The target is a lipocalin-like domain-containing protein from unclassified Limnohabitans.

Target sequence: MKPLIKPFGRRPAMLLLSLALTGCNLALSPPDCPPGQLLGADKLLGHWTVQLAGAAQPWALSLSPHPEHQGSLRGELRQGDQRYPVVADLEGREFTMEESHDGQRIAATWLGTAVHGHCGRWVQGERVVTNQAAEGFSMRRAP

Starting nanobody, numbered sequentially along the chain: EVQLVESGGGVVQPGGSLRLSCVASRIAISLIAVAWYRQTPGNQRDWLATIRVTGKKNYADSVKGRFTVSRDNAKNTVYLQMNSLRPEDTALYYCRDIFATYWGQGTLVTVSS

Predicted complex (target, then binder):
């Protein structure tokens, strides 16, 4: 009978498949977080490109450690020439950000999730403004 | 001038309870996110809990299950309910909106036998 009874598990094609598994993310950098690693808010530090569903142009977000609130982040959201202070948190994979336009009142709340398998480099969710429909957002690391 | 004022501190025995108040003036409490902090002498302030405009609440691990933050918009007040108090909870307690750069005077909580 024919040789196709060789599922191999250990040889030729399986070795090639094993190499394929190890190289599965050549289009992506190797993950910074091994499977099972918990995300800390430090994974959100730095610069982000933010795409809102209703916006023609992306927004920018910068996040740095909050000086008085361990585990929180603070930063600045930029919409063109407008700059808005923000405070953000990551709890597990749950992202929350408060956006203010006057440095005190909350103008919008962002509720999202760090997308599974991306080590906190991709967050998706909704931006909620009082008395308005929620608007989808996606944010990804900027260079 | 917008102001958040802490009150309700006092002396309690270990295992006791106390409710702190954070009363806002010149702003509706429903428009801000409010956080509670505490400080012992010689140390930085520790964050304890936050209540957001959506009603979402977050807690530091050191107080989860013992402390509860809540809001009463009619009284323009945020509360910190503290249960199962321990001597290490002795501190000066502060409330502040999450964007503020100022601290109030705080309210002192002493937990001792």
């Amino acid at each position: 009978m024919k040789p196709l009874i060789k599922p191999f598990g250990r040889r030729p094609a399986m070795l090639l498949l094993s190499l394929a598994l190890t190289g599965c993310n050549l289009a992506l950098s190797p993950p910074d977080c091994p499977p099972g690693q918990l995300l800390g808010a430090d994974k959100l530090l730095g610069h982000w490109t933010v795409q809102l569903a209703g916006a023609a142009q992306p927004w920018a977000l910068s996040l740095s450690p909050h000086p008085e609130h361990q585990g929180s982040l603070r930063g600045e959201l930029r919409q063109g020439d407008q700059r808005y202070p923000v405070v953000a948190d990551l709890e597990g994979r749950e992202f929350t950000m408060e956006e203010s336009h006057d440095g005190q009142r909350i103008a919008a709340t962002w509720l999202g999730t760090a997308v599974h398998g991306h080590c906190g480099r991709w967050v998706q969710g909704e931006r909620v403004v009082t008395n308005q429909a929620a608007e989808g957002f996606s944010m990804r690391r900027a260079p | 001038e917008v102001q958040l004022v802490e009150s309700g501190g006092g002396v309690v025995q270990p295992g006791g309870s106390l409710r702190l108040s954070c009363v806002a003036s010149r702003i509706a409490i429903s428009l801000i996110a409010v956080a509670w902090y505490r400080q012992t002498p010689g140390n930085q302030r520790d964050w304890l809990a936050t209540i957001r405009v959506t009603g979402k609440k977050n807690y530091a691990d050191s107080v989860k299950g013992r402390f509860t933050v809540s809001r009463d918009n009619a009284k323009n007040t945020v509360y910190l309910q503290m249960n199962s108090l321990r001597p290490e909870d002795t501190a000066l307690y502060y409330c502040r909106d999450i964007f503020a750069t100022y601290w109030g005077q705080g309210t002192l909580v002493t937990v001792s036998s």

All structures and binding effects here come from computation, not experiment.

Problem: How does the starting nanobody, the first reference, respond to Arg52→Tyr in CDR2 and Ile98→Thr in CDR3?

Solution: Predicted affinity decreases sharply, and no reliable pose emerges. The mutant gives up Arg52's salt bridges to target Asp89 and Glu98, along with the isoleucine that rests against target Val87 and Glu98. Either loss could be responsible.

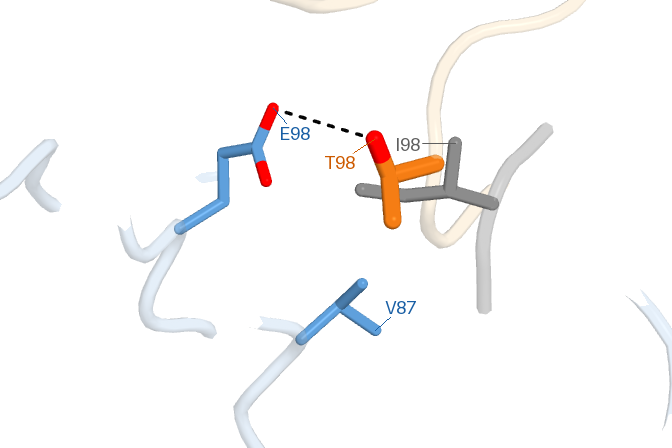
Ile98→Thr beside target Val87 and Glu98, with the old side chain gray, the new one orange and target residues blue. The close-ups each come from a single predicted structure, whose polar contacts are dashed; some don't hold up in repeat predictions, and the text doesn't count them.

Problem: What happens with Ala33→Tyr in CDR1 and Arg52→Trp?

Solution: The modelled interaction gets much weaker, leaving the pose uncertain. Ala33 only grazes target Ile106, so tyrosine may not fit, while tryptophan cannot replace arginine's charge. Neither change is kept.

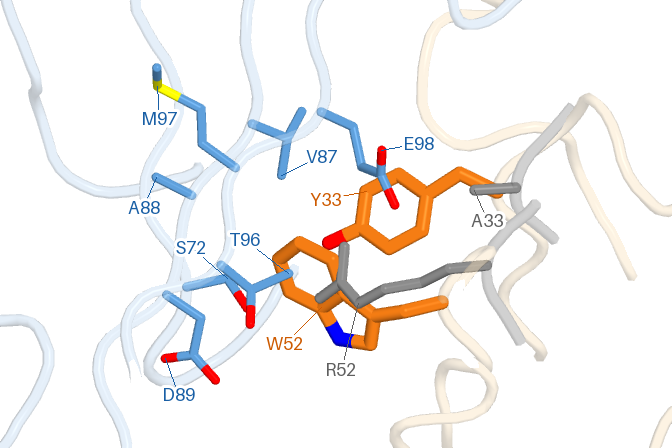
Arg52→Trp and Ala33→Tyr near target Asp89, Thr96 and Glu98.

Problem: What does Phe99→Asp do in CDR3?

Solution: It is predicted to destabilize the complex severely. The phenyl ring lies against target Pro85, Val86, Val87, Glu98, Ser100, Gly103 and Ile106. Aspartate yields no dependable pose, plausibly because a small acid suits neither the nonpolar side chains nor Glu98.

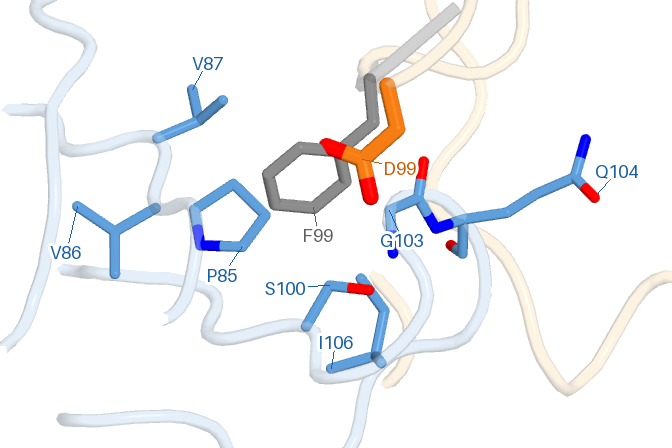
Phe99→Asp laid onto the reference pose, among target Pro85, Val87 and Ile106.

Problem: How do Ala28→Asp in CDR1 and Val53→Lys in CDR2 fare?

Solution: Predicted affinity increases, and this mutant becomes the reference. Lys53 keeps valine's packing against target Ile106 and adds a hydrogen bond from its backbone to target Glu98. Binder Tyr37 also gains a hydrogen bond to target His69, and binder Lys56 a salt bridge to target Glu91. Position 28 makes no lasting contact either way, though the two changes are not tested separately.

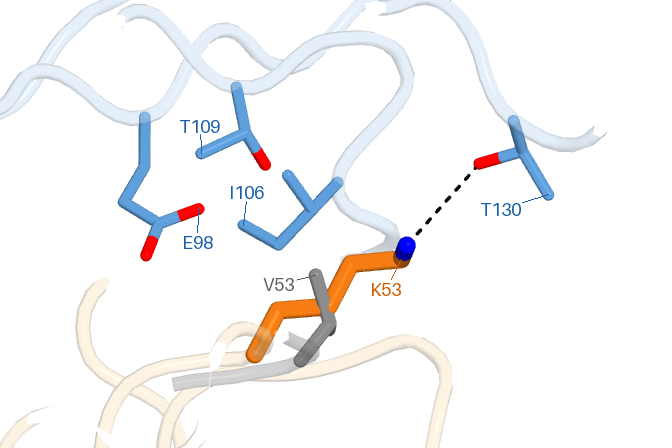
Val53→Lys with target Glu98, Ile106, Thr109 and Thr130.

Problem: What follows from Phe99→Met?

Solution: This change is predicted to weaken binding greatly. Methionine reaches most of the same patch but loses target Gly103, and the pose shifts, breaking the bond between binder Tyr37 and target His69. A flexible nonpolar chain seems a poor substitute for a flat ring.

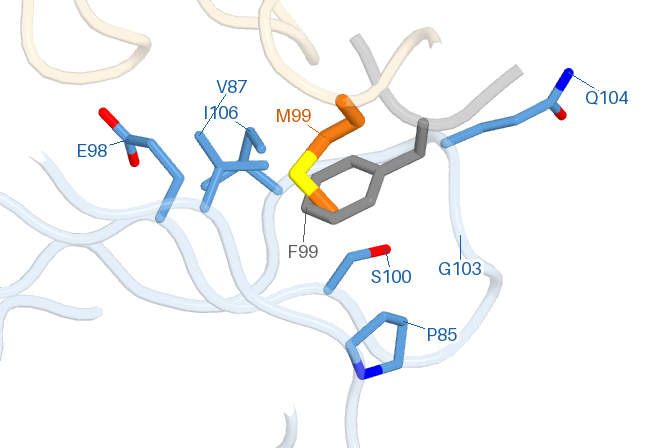
Phe99→Met near target Pro85, Val87, Gly103 and Ile106.

Problem: How does Phe99→Ile compare with the reference?

Solution: The modelled interaction is far weaker, with no trustworthy pose. Isoleucine is hydrophobic, but its short, branched shape probably cannot span the target surface from Pro85 to Ile106.

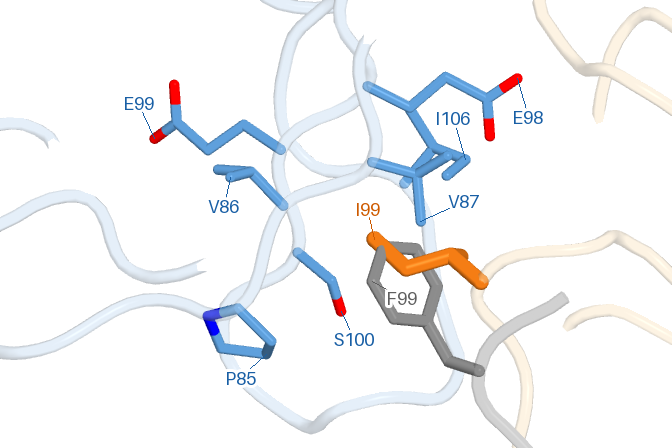
Phe99→Ile among target Pro85, Val86, Val87 and Ile106.

Problem: What is the effect of Ile32→Leu in CDR1?

Solution: It is predicted to strengthen binding and joins the reference. Isoleucine only brushes target Gln104, Arg105 and Ile106, whereas leucine settles against Gln104 and Arg105. Moving the branch farther from the backbone apparently improves the fit to this loop.

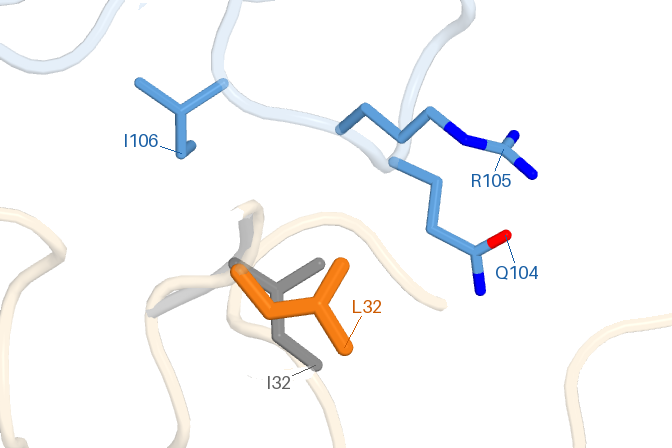
Ile32→Leu beside target Gln104, Arg105 and Ile106.

Problem: What about Leu31→Ile, one position earlier?

Solution: Predicted affinity is about the same, so Leu31 stays. Both isomers contact target Arg105 and form a backbone-to-backbone hydrogen bond with target Ile106, which needs no side-chain atoms.

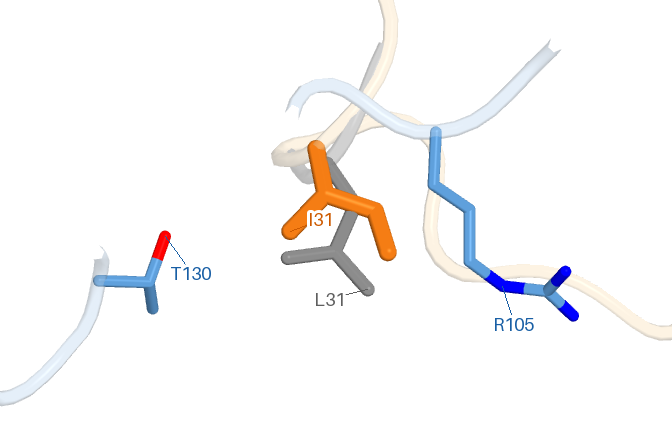
Leu31→Ile with target Arg105 and Thr130.

Problem: What results from Leu32→Gln together with Lys56→Thr in CDR2?

Solution: The pair is predicted to destabilize the complex markedly. Glutamine merely skims the loop that leucine packs against, and threonine loses the salt bridges to target Glu91 and Glu94. Binder Leu31's backbone bond to target Ile106 also disappears, so several losses may contribute.

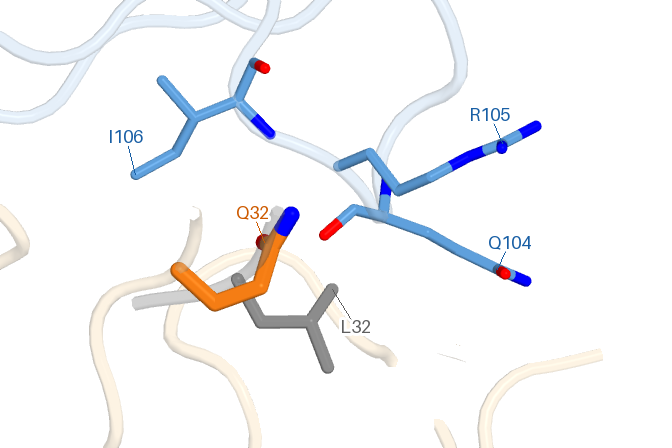
Leu32→Gln near target Gln104, Arg105 and Ile106.

Problem: How does a mutant with Ile27→Val in CDR1 and Phe99→Tyr behave?

Solution: Its modelled interaction gets weaker. Valine still touches target Arg105, and tyrosine keeps the ring's packing while adding hydrogen bonds to the target backbone at Pro85, Val87 and Glu98. These contacts do not explain the decline.

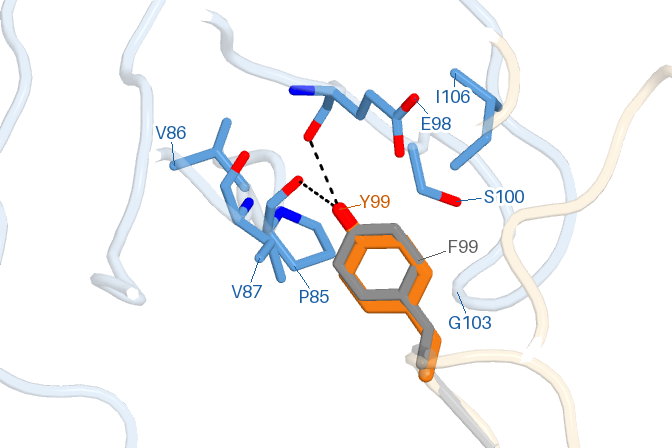
Phe99→Tyr among target Pro85, Val87 and Glu98.

Problem: What if Phe99→Tyr comes with Asp97→Leu in CDR3?

Solution: Predicted affinity hardly moves, and the reference stands. Leucine keeps contact with target Gln104 but loses the hydrogen bond, while tyrosine bonds to the backbone of target Val87 and Glu98. Tyrosine can thus be tolerated, although its own effect remains unresolved.

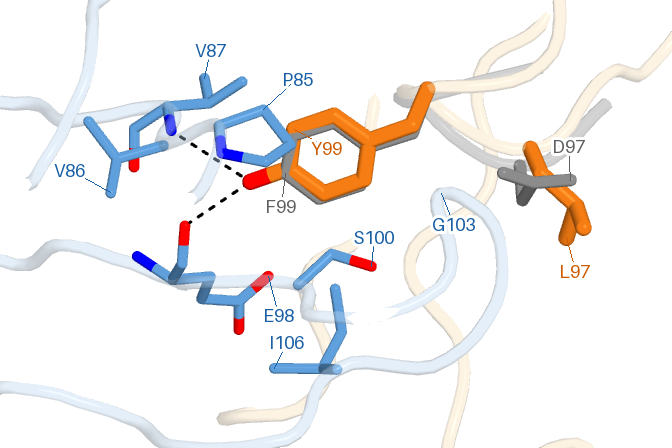
Phe99→Tyr and Asp97→Leu with target Val87, Glu98 and Ile106.

Problem: What does Phe99→Ser do?

Solution: Predicted affinity falls steeply, and no convincing pose is found. Small, polar serine presumably leaves bare the target patch around Val87 and Ile106 that the ring covers.

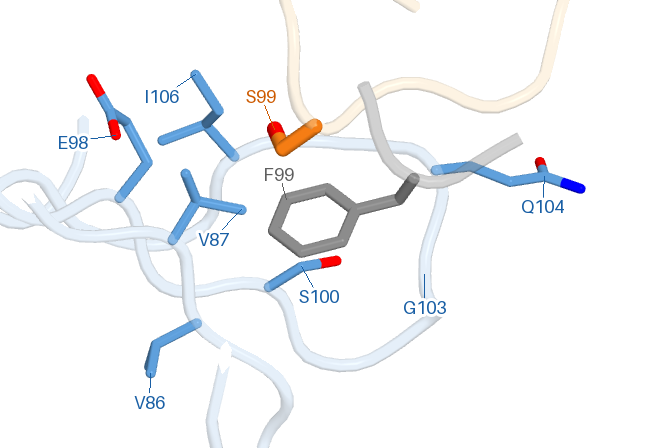
Phe99→Ser near target Val86, Val87 and Ile106.

Problem: How does Asp97→Asn affect the complex?

Solution: Modelled binding is essentially unchanged, and Asp97 is retained. Asparagine still lies against target Gln104 and hydrogen-bonds to its backbone, suggesting that the negative charge is dispensable.

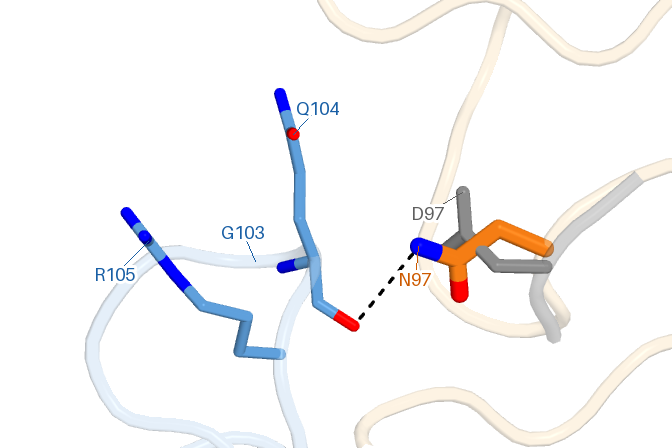
Asp97→Asn beside target Gly103, Gln104 and Arg105.

Problem: What comes of Asn58→Lys in CDR2 and Ala100→Ser in CDR3?

Solution: They are predicted to stabilize the complex, and both enter the reference. Position 58 trades a hydrogen bond to target Glu91 for a salt bridge to target Asp89 and hydrogen bonds to target Ser72 and the Gly71 backbone. Binder position 100 makes only glancing contact before and after. Lysine's reach and charge suit this acidic surface, but its contribution is not isolated.

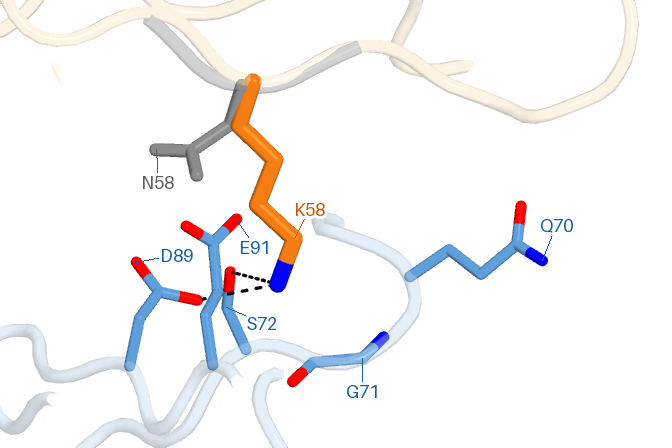
Asn58→Lys with target Gly71, Ser72, Asp89 and Glu91.

Problem: How do Arg96→Gly and Ile98→Arg in CDR3 fare?

Solution: The modelled interaction gets much weaker. Arg98 keeps the packing against target His69 and Val87 and gains salt bridges to target Asp89 and Glu98, but glycine forfeits the bridge to target Glu68. Binder Ile27 and Leu32 also lose target Gln104, and binder Lys53 loses its backbone bond. The new charge pairs apparently cannot compensate.

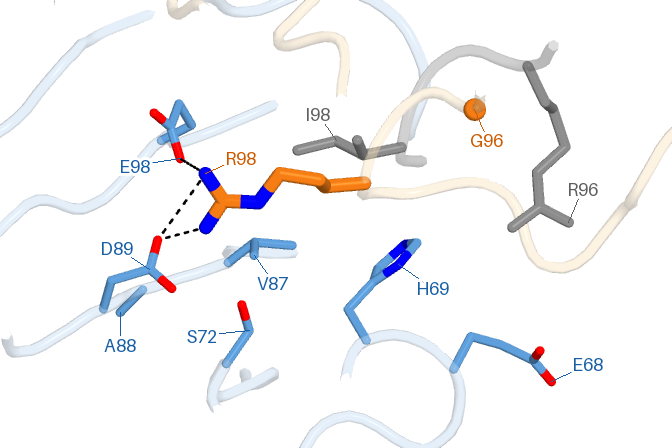
Ile98→Arg and Arg96→Gly near target Glu68, Asp89 and Glu98.

Problem: What happens when Arg52→Met accompanies Phe99→Gln?

Solution: The combination is predicted to weaken binding drastically, and the nanobody cannot be placed reliably. Methionine cannot form arginine's salt bridge to target Asp89, and glutamine lacks the aromatic ring. Both losses may matter.

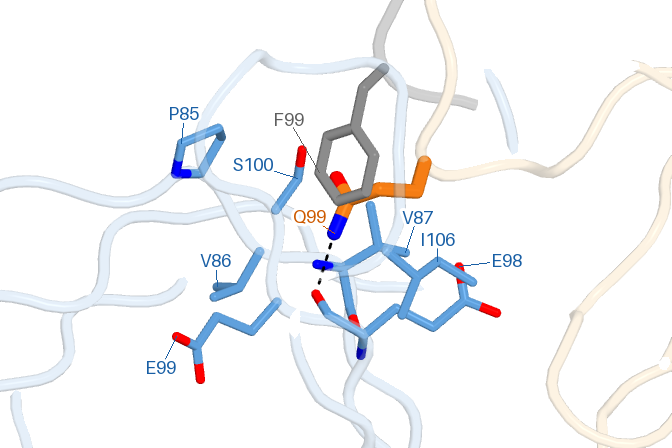
Phe99→Gln among target Pro85, Val87 and Ile106.

Problem: What is the effect of Ile27→His?

Solution: Predicted affinity stays roughly level, so Ile27 remains. Histidine gives up the packing against target Gln104 and Arg105, while binder Val2 and Phe99 gain contacts with Gln104. Either these compensate or position 27 contributes little.

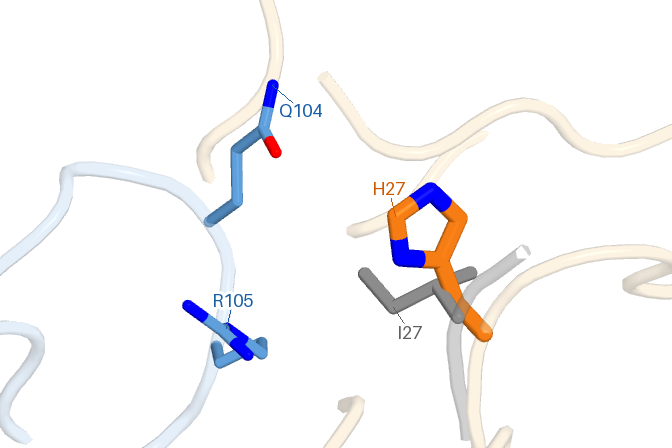
Ile27→His beside target Gln104 and Arg105.

The best design carries Ala28→Asp, Ile32→Leu, Val53→Lys, Asn58→Lys and Ala100→Ser. It has a confidently modelled interface and is predicted to bind far more strongly than the starting nanobody.

Final sequence: EVQLVESGGGVVQPGGSLRLSCVASRIDISLLAVAWYRQTPGNQRDWLATIRKTGKKKYADSVKGRFTVSRDNAKNTVYLQMNSLRPEDTALYYCRDIFSTYWGQGTLVTVSS

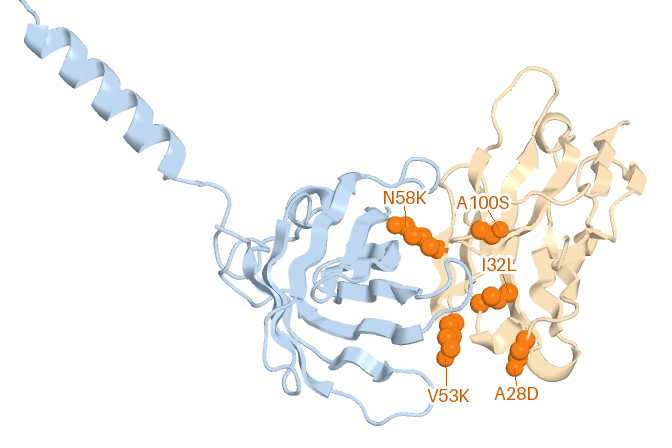
The final complex, with the target pale blue, the binder pale orange and side chains that differ from the start as orange spheres.

The predictions favor a binder that combines an aromatic anchor with positive charges. Binder Phe99 covers the target patch around Pro85, Val86, Val87 and Ile106, with binder Ile98 packing alongside. Long, basic side chains meet the target's acids: binder Arg52 and Lys58 pair with Asp89, Lys56 with Glu91 and Glu94, and Arg96 with Glu68. Support for these charges, and for Lys53, comes from contacts and paired changes, so their individual worth is uncertain. Along the target loop from Gln104 to Ile106, the models favor leucine at binder position 32 and an intact backbone bond from position 31, while positions 27, 31 and 97 accept some variation.

The clearest thing to avoid is a nonaromatic residue at binder position 99, even a hydrophobic one, and tyrosine there brings no predicted gain in either pairing. Removing the basic side chains also looks risky, even when new salt bridges form elsewhere.